A nanobody against a Pseudorhizobium hydrolase

How does a binder grip a surface where charged and oily side chains lie side by side? This site on a Pseudorhizobium hydrolase, made of helices and neighboring loops, mixes the two. Burying hydrocarbon is usually favorable, but burying a charge costs water that a partner must replace.

The target, which may be one domain of the enzyme: MIYFTSDTHFGDARVLRIDRRPFANMVEHDAALIKTWNDTIGPDDEVWHLGDVMSSRSTEDAELLLSRLNGRKHLVIGNNDPVPVTQAAAWASVQHYAEIRLGDQLLVLCHYAFRTWNQMSKKSVNLHGHSHGRLKPVPRQFDVGVDARQLRPVTLEELTQP

The starting nanobody: QVQLQESGGGLVQPGGSLRLSCAASGSTSNIVVMGWYRQDPGKGRELVALIIGEKFKRYAGSVKGRFTISRDNAKNTVYLEMSSLKPEDTAVYYCNAESYGGYGRHSDFWGQGTQVTVSS

A model of the two together, with the target as the first chain:
């Protein structure tokens, strides 16, 4: 199974104030997101994280965090992902932009929402983060950030349900 | 070290109610996640409900609307209020606690289990 998520911001106290995530402190926040991730994503599953992973600037902290998260993990780099975090060996792949196919469906992945994207006229889907649930939706474009998705990873099927 | 002591299990008729309690003792300051799991004979443990802090709650689909988890931080105790009990709720119920450190560390602690039997 392939999942999508973004803007977890592990250890980033700003999200409690700015995004009003419903936790008393960062320990509760991080525990909730780790627990929710592992209850959603199994050890044999795959996940695309579309950026803004954590506030730490340490490769060691990134390795420790990623070791607690289930699944084979891909990173699309966000604007708050420092180089040491992107260098963790636990990432299966790291890029600024990706295109993947799930069956016949082309997915265009970037931390940012595009105004237009590759094969948009052929019904391709744009998945993004960054906007923390605040961007007005357009057809076939989905914010997969945790603020937009009840603090959990999602499948394409869940995003495209009528 | 954390010790978990469950109570409140027993035999109840279908449609009945029980309240499970789990008291945590020992080094409880880092206990962030508490919850209830249940195990049928010959199967693995499955999540019933969990609570993070005092307010973030999650339930298995099979118990949603019938069970309520709550936590009393003053007593270091988690509760499971079970109502509209069904024979399929018959299981050993285990309390779980998870500690979490600032570097993403965690340890799991488990109670000894309490039997819930729903039978006429």
């Amino acid at each position: 199974m392939i999942y999508f998520t973004s803007d977890t911001h592990f250890g980033d106290a700003r999200v409690l104030r700015i995004d009003r995530r419903p936790f008393a402190n960062m320990v509760e926040h991080d525990a909730a997101l780790i627990k929710t991730w592992n209850d959603t994503i199994g050890p044999d599953d795959e996940v695309w994280h579309l950026g803004d992973v954590m506030s730490s600037r340490s490769t060691e902290d990134a390795e420790l965090l990623l070791s607690r998260l289930n699944g084979r993990k891909h990173l699309v780099i966000g604007n708050n992902d420092p180089v040491p975090v992107t260098q963790a060996a636990a990432w299966a792949s790291v890029q600024h932009y990706a295109e993947i196919r799930l069956g016949d469906q082309l997915l265009v992945l970037c931390h940012y929402a595009f105004r237009t994207w590759n094969q948009m006229s052929k019904k391709s889907v744009n998945l993004h983060g960054h906007s923390h649930g605040r961007l007005k939706p357009v057809p076939r474009q989905f914010d997969v950030g945790v603020d937009a998705r009840q603090l959990r990873p999602v499948t394409l099927e869940e995003l495209t349900q009528p | 070290q954390v010790q978990l002591q469950e109570s409140g299990g027993g035999l109840v008729q279908p449609g009945g109610s029980l309240r499970l309690s789990c008291a945590a003792s020992g080094s409880t300051s880092n206990i962030v996640v508490m919850g209830w799991y249940r195990q049928d004979p010959g199967k693995g443990r499955e999540l019933v409900a969990l609570i993070i802090g005092e307010k973030f709650k999650r339930y298995a689909g099979s118990v949603k609307g019938r069970f309520t988890i709550s936590r009393d931080n003053a007593k270091n105790t988690v509760y499971l209020e079970m109502s509209s009990l069904k024979p399929e709720d018959t299981a050993v119920y285990y309390c779980n606690a998870e500690s979490y450190g600032g570097y993403g560390r965690h340890s799991d602690f488990w109670g000894q289990g309490t039997q819930v039997t729903v039978s006429s």

All structures and effects here are computed, not measured in an experiment. Numbering is sequential along each chain, with no antibody scheme. Each step mutates the binder and is compared with the parent sequence, the best design so far.

Step 1. Does Phe56 to Trp, in CDR2, weaken or strengthen predicted binding? Result: Neither; it holds about steady. Both rings rest against target Phe23 and Ala32. The larger indole finds no new partner, which suggests that phenylalanine already covers the useful surface. The parent sequence keeps Phe56.

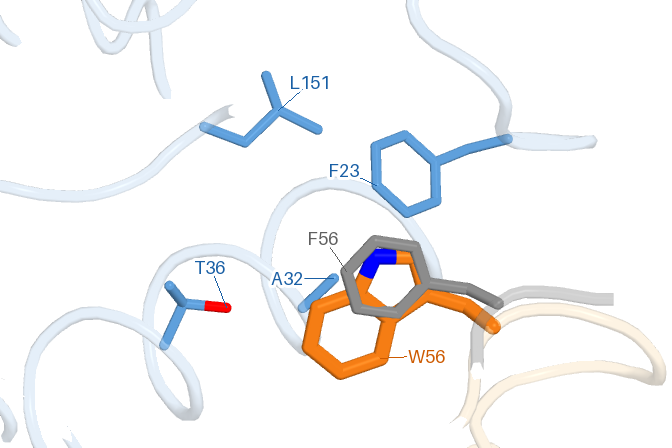
Phe56 to Trp near target Phe23 and Ala32, with the old side chain gray, the new one orange and target residues blue, as in all the close-ups. The close-ups each come from a single predicted structure, whose polar contacts are dashed; only those that persist from model to model count as bonds in the text.

Step 2. Is the variant with Tyr103 to Asn, in CDR3, a poorer predicted binder than the parent sequence? Result: Yes, far poorer. Tyrosine only grazes target Asp61 and Leu64, yet with asparagine no reliable complex can be modelled. Such light contacts do not explain so large a loss. Tyr103 stays.

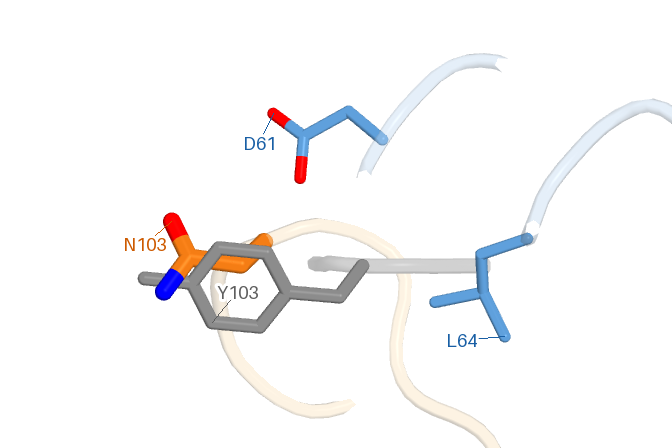
Tyr103 to Asn beside target Asp61 and Leu64.

Step 3. Is Arg58 to Leu, in CDR2, expected to keep, gain or lose binding? Result: It is likely to gain. Arginine forms a salt bridge with target Asp39, whereas leucine packs against both Asp39 and Lys35. An exposed salt bridge can be worth little, and leucine may do better by covering the lysine's hydrocarbon stem without bringing another positive charge near it. Leu58 enters the parent sequence.

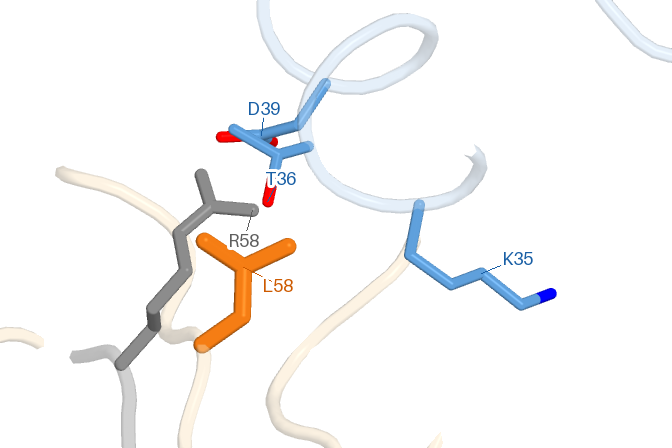
Arg58 to Leu with target Lys35, Thr36 and Asp39.

Step 4. Should we prioritize a variant combining Ile52 to Val, Phe56 to Met and Leu58 to Thr, all in CDR2? Result: No; predicted binding falls sharply. In the parent sequence, Ile52 touches target Glu28, Ala31, Ala32 and Lys35, Phe56 touches Phe23 and Ala32, and Leu58 touches Lys35 and Asp39. The variant has no dependable placement on the target. Trimming hydrophobic surface along this whole stretch may be too much, but no single mutation can be blamed. None is kept.

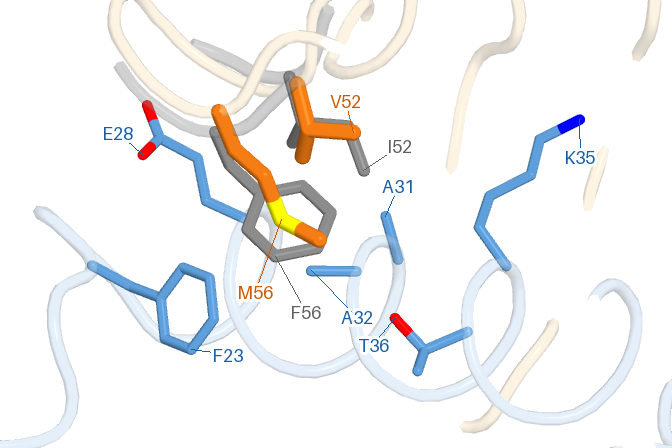
Ile52 to Val and Phe56 to Met near target Phe23, Glu28, Ala32 and Lys35.

Step 5. Tighter or looser predicted binding after Val32 to Phe in CDR1, Gly53 to Ser in CDR2 and Tyr103 to Ser in CDR3? Result: Much looser. Val32 sits against target Val27 and Glu28, and Gly53 brushes Glu28. In the current parent sequence, Tyr103 nestles among target Phe10, Gly11, Met54, Ser56 and Asp61, hydrogen bonding to Ser55 and the Ser56 backbone. The variant's position is uncertain, so crowding near Glu28 and loss of the ring are only possible causes. All three are dropped.

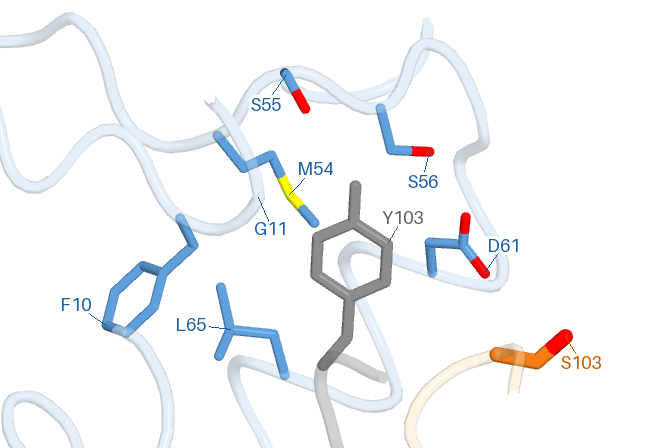
Tyr103 to Ser, with the variant laid onto the earlier design's pose, near target Phe10, Gly11, Met54 and Ser56.

Step 6. Does Tyr103 to Phe weaken or strengthen predicted binding? Result: Neither; it is about level. Phenylalanine keeps the packing against target Phe10, Gly11, Met54, Ser56 and Asp61, but has no hydroxyl to bond with Ser55 or the Ser56 backbone. We can infer that those hydrogen bonds add little, perhaps because water serves as well. Tyr103 remains.

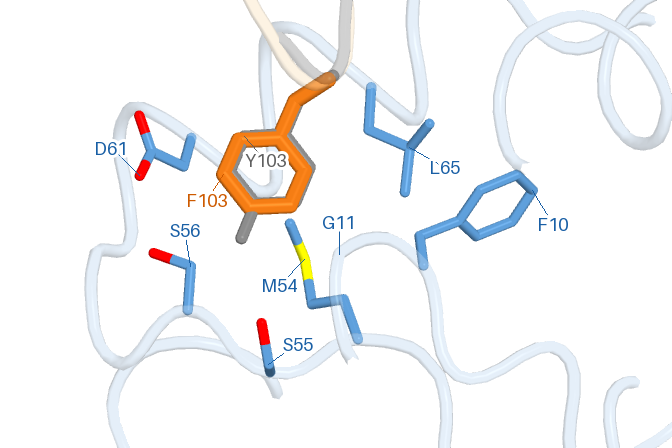
Tyr103 to Phe among target Phe10, Met54, Ser55, Ser56 and Asp61.

Step 7. Is the Phe56 to Ala variant a poorer predicted binder than the parent sequence? Result: Yes, by a wide margin. A methyl group replaces the ring lying against target Phe23 and Ala32, and no convincing binding arrangement emerges. Since tryptophan is tolerated, this patch seems to need a broad hydrophobic face. Phe56 stays.

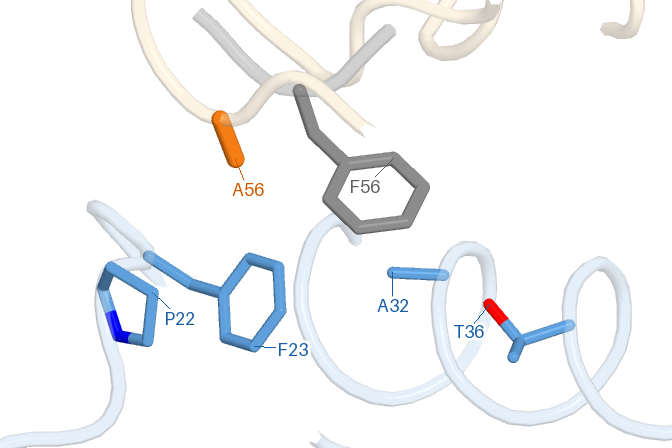
Phe56 to Ala near target Pro22, Phe23 and Ala32.

Step 8. Would we expect Gly104 to Arg, in CDR3, to keep, gain or lose binding? Result: It is likely to lose. Glycine only skims target Leu64, Leu65 and Arg68. Arginine packs against Asp61 and Leu64 and forms a salt bridge with Asp61, while binder Tyr103 reaches target Leu65. However, binder Glu98 and Tyr100 lose their polar links to target Arg68, and Tyr103 loses its bond to target Ser55. The new ion pair apparently fails to repay that disturbance. Gly104 is retained.

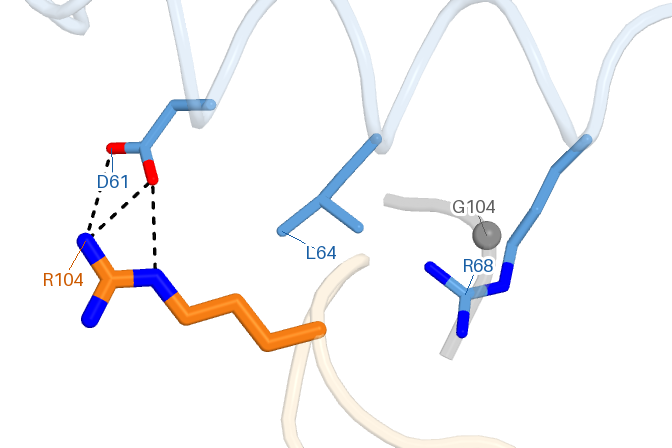
Gly104 to Arg, with the old binder laid onto the new pose, beside target Asp61, Leu64 and Arg68.

Step 9. Should Gly104 to Tyr be a priority when choosing binders to make? Result: No; predicted binding falls. Where glycine hardly touches, tyrosine packs against target Phe10, Asp30, Ile34, Met54 and Leu65, and its backbone hydrogen bonds to Arg68. But binder Tyr103 loses its bonds to target Ser55 and Ser56, and binder Arg105 loses its salt bridge with target Asp61. The new ring may gain its place at its neighbors' expense. Gly104 stays.

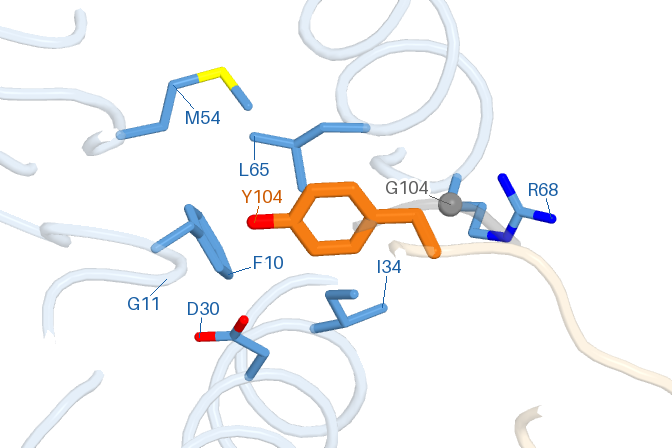
Gly104 to Tyr among target Phe10, Asp30, Ile34, Met54 and Leu65.

Step 10. Is modelled binding tighter or looser after Ile52 to Val and Leu58 to Arg in CDR2, with Tyr100 to Phe in CDR3? Result: Looser. Val52 keeps target Glu28 and Ala32 but releases Ala31 and Lys35. Arg58 leaves Lys35 and Asp39 for Thr36, close to the like charge of target Arg152. Phe100 keeps Ala31 and trades a hydrogen bond to Arg68 for packing on Arg68 and Ile34. Binder Tyr103 and Arg105 also lose polar contacts. Step 3 makes Arg58 a suspect, though this combination cannot isolate it. The parent sequence is unchanged.

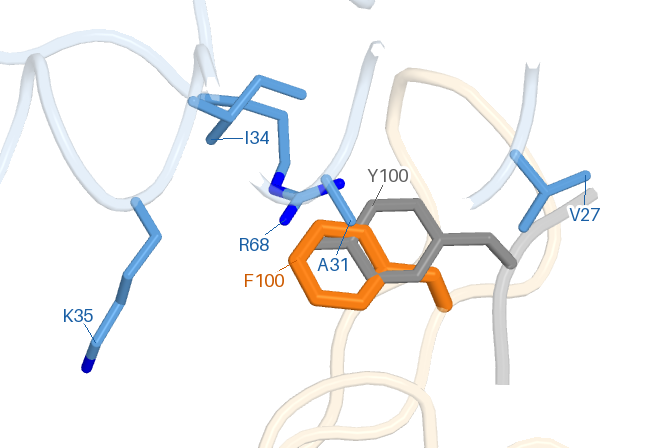
Tyr100 to Phe near target Ala31, Ile34 and Arg68.

Step 11. Does Tyr103 to Ser, on its own, weaken or strengthen predicted binding? Result: It weakens it. Serine makes no lasting contact, abandoning the surface around target Phe10, Gly11 and Met54, and binder Arg105 lets go of target Asp61 and Leu64. With asparagine also unfavorable and phenylalanine tolerated, the ring appears to be what matters, possibly steadying the loop too. Tyr103 is kept.

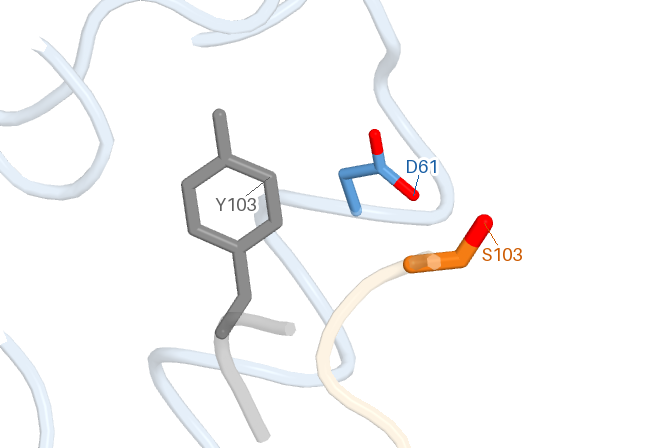
Tyr103 to Ser, with the old binder laid onto the new pose, near target Asp61.

Step 12. Is the Tyr100 to Ile variant a poorer predicted binder than the parent sequence? Result: Yes, much poorer. Tyrosine packs on target Ala31 and hydrogen bonds to Arg68; with isoleucine, the complex cannot be placed with confidence. Hydrophobicity alone seems insufficient, and a short, branched side chain may lack the reach and flat face of a ring. Tyr100 remains.

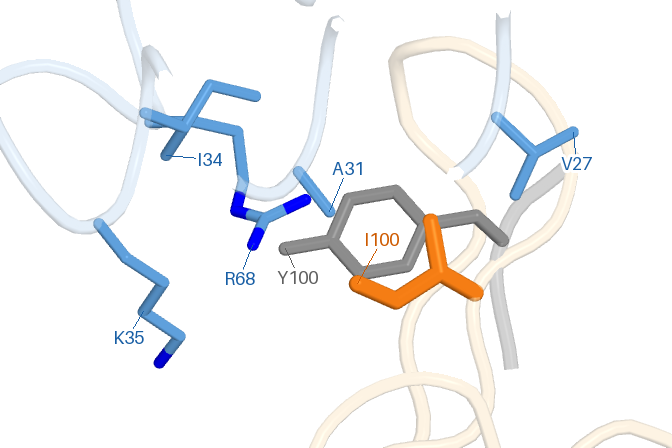
Tyr100 to Ile near target Val27, Ala31, Ile34 and Arg68.

Step 13. Are Glu98 to Asp, Gly104 to Asp and Arg105 to Ser, together in CDR3, expected to keep, gain or lose binding? Result: They are likely to lose. Glu98 forms salt bridges with target Lys35 and Arg68, but the shorter aspartate holds only Lys35. Asp104 packs on target Leu64, while Ser105 gives up arginine's contacts with Asp61 and Leu64. Packing shifts elsewhere, and binder Tyr100 loses its bond to target Arg68. Poorer charge pairing is a plausible cause, though we cannot divide the blame. None carries forward.

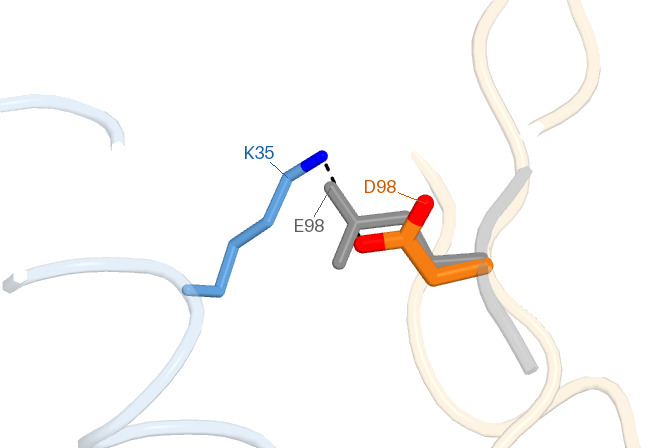
Glu98 to Asp, with the old binder laid onto the new pose, beside target Lys35.

Step 14. Should we give priority to Val32 to Arg, in CDR1? Result: No; predicted binding drops. Valine packs on target Val27 and Glu28. With arginine the nanobody docks differently, and this residue meets target Tyr97, Glu99 and Asn118, forming a salt bridge with Glu99. The move suggests that a long, charged side chain fits the original spot poorly. Val32 stays.

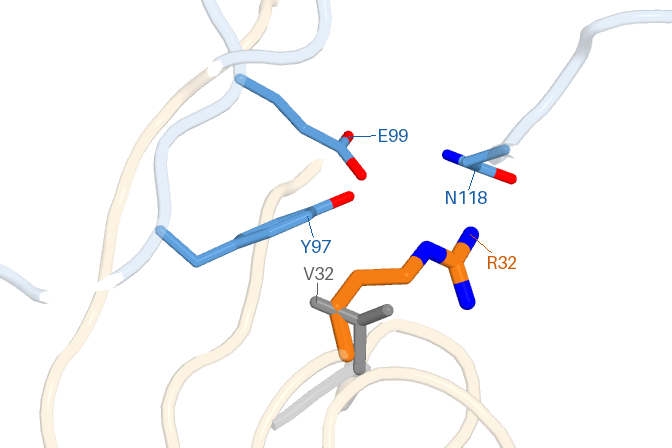
Val32 to Arg, with the old binder laid onto the new pose, near target Tyr97, Glu99 and Asn118.

Step 15. Tighter or looser predicted binding after Ile52 to Val alone? Result: Tighter. One carbon shorter, valine still packs on target Glu28 and Ala32 but no longer on Ala31 or Lys35. Lost contacts do not themselves explain a gain; perhaps the smaller residue lets CDR2 settle more comfortably against the helix. The losses in steps 4 and 10 therefore probably involve the accompanying mutations. Val52 joins the parent sequence.

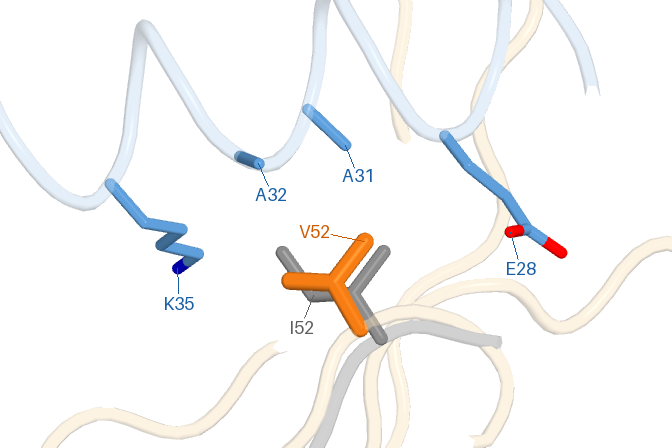
Ile52 to Val with target Glu28, Ala31, Ala32 and Lys35.

Step 16. Does Tyr100 to Trp weaken or strengthen predicted binding? Result: It strengthens it. Tryptophan keeps target Ala31, adds Ile34 and gives up tyrosine's hydrogen bond to Arg68. The binder's Gly104 backbone now bonds to Arg68, while binder Glu98 and His106 lose their polar links to that residue and binder Arg105 loses its salt bridge with target Asp61. Broader aromatic coverage of the helix appears to outweigh these losses. Trp100 is carried forward.

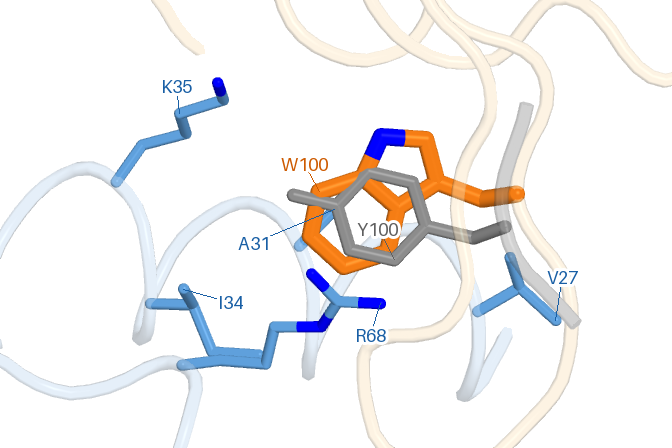
Tyr100 to Trp near target Ala31, Ile34 and Arg68.

Step 17. Is a variant with Lys55 to Arg in CDR2, plus Tyr103 to Phe and Gly104 to Leu in CDR3, a poorer predicted binder than the parent sequence? Result: No, it is a better one. Neither residue at 55 makes steady contact. Phe103 keeps target Met54 and Asp61, leaves Ser56 and gains Phe10 and Gly11. Leu104 exchanges glycine's backbone bond to target Arg68 for packing on Leu64 and Leu65. Binder Glu98 regains its salt bridge with Arg68, and Trp100 extends to target Val27 and Asp30. Leucine may suit this oily patch better than arginine or tyrosine, but the credit belongs to the group. All three enter the parent sequence.

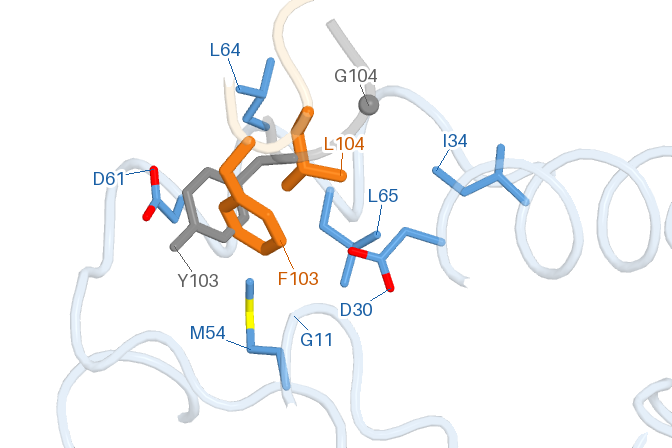
Tyr103 to Phe and Gly104 to Leu near target Gly11, Met54, Asp61, Leu64 and Leu65.

Step 18. Is Val52 to Leu expected to keep, gain or lose binding? Result: It is likely to lose heavily. Leucine retains target Glu28 and Ala32 and adds Ala31, so the contacts alone do not explain the fall. With valine also ahead of isoleucine, we may infer that space is tight and that leucine's size and branching fit it badly. Val52 stays.

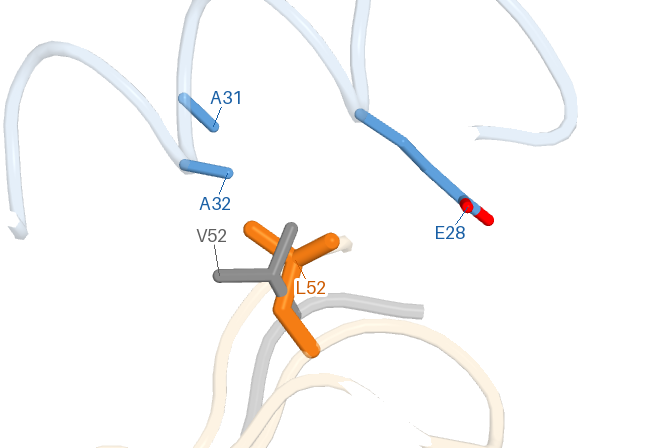
Val52 to Leu with target Glu28, Ala31 and Ala32.

The best design overall comes from step 17 and carries Val52, Arg55, Leu58, Trp100, Phe103 and Leu104. It is predicted to bind far better than the starting nanobody, with a confidently modelled interface.

Its sequence: QVQLQESGGGLVQPGGSLRLSCAASGSTSNIVVMGWYRQDPGKGRELVALIVGERFKLYAGSVKGRFTISRDNAKNTVYLEMSSLKPEDTAVYYCNAESWGGFLRHSDFWGQGTQVTVSS

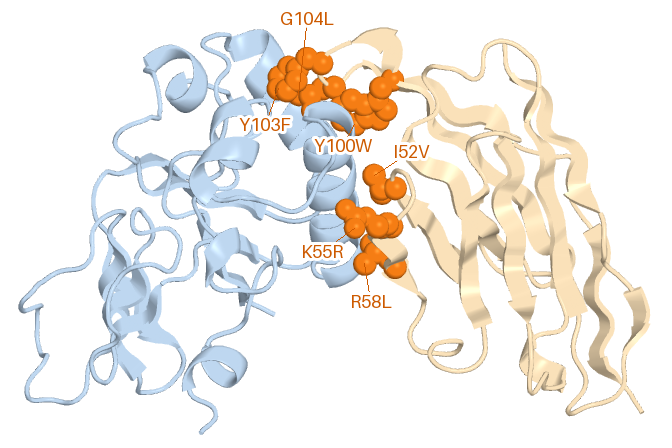
The whole final complex, with the target pale blue, the binder pale orange and side chains that differ from the start as orange spheres.

So what does this target want from a binder? The predictions favor aromatic rings at three positions: 56 against target Phe23 and Ala32, 100 across target Val27, Asp30, Ala31 and Ile34, and 103 against target Phe10, Gly11 and Met54. Tryptophan is preferred at 100, while the hydroxyl at 103 appears optional. Around these they favor aliphatic residues of the proper size: valine at 32 and 52 near target Glu28, leucine at 58 over target Lys35 and, on evidence from a combination only, leucine at 104 against target Leu64 and Leu65.

The best model also pairs charges, with binder Glu98 bridging target Lys35 and Arg68, and binder Arg105 meeting target Glu60 and Asp61. Binder His106 hydrogen bonds to target Arg68, though none of these three positions is tested alone. The predictions argue against swapping the rings for small or branched side chains, enlarging position 52, placing arginine at 32, 58 or 104, and placing tyrosine at 104. Here an added salt bridge or contact is no assurance of better predicted binding.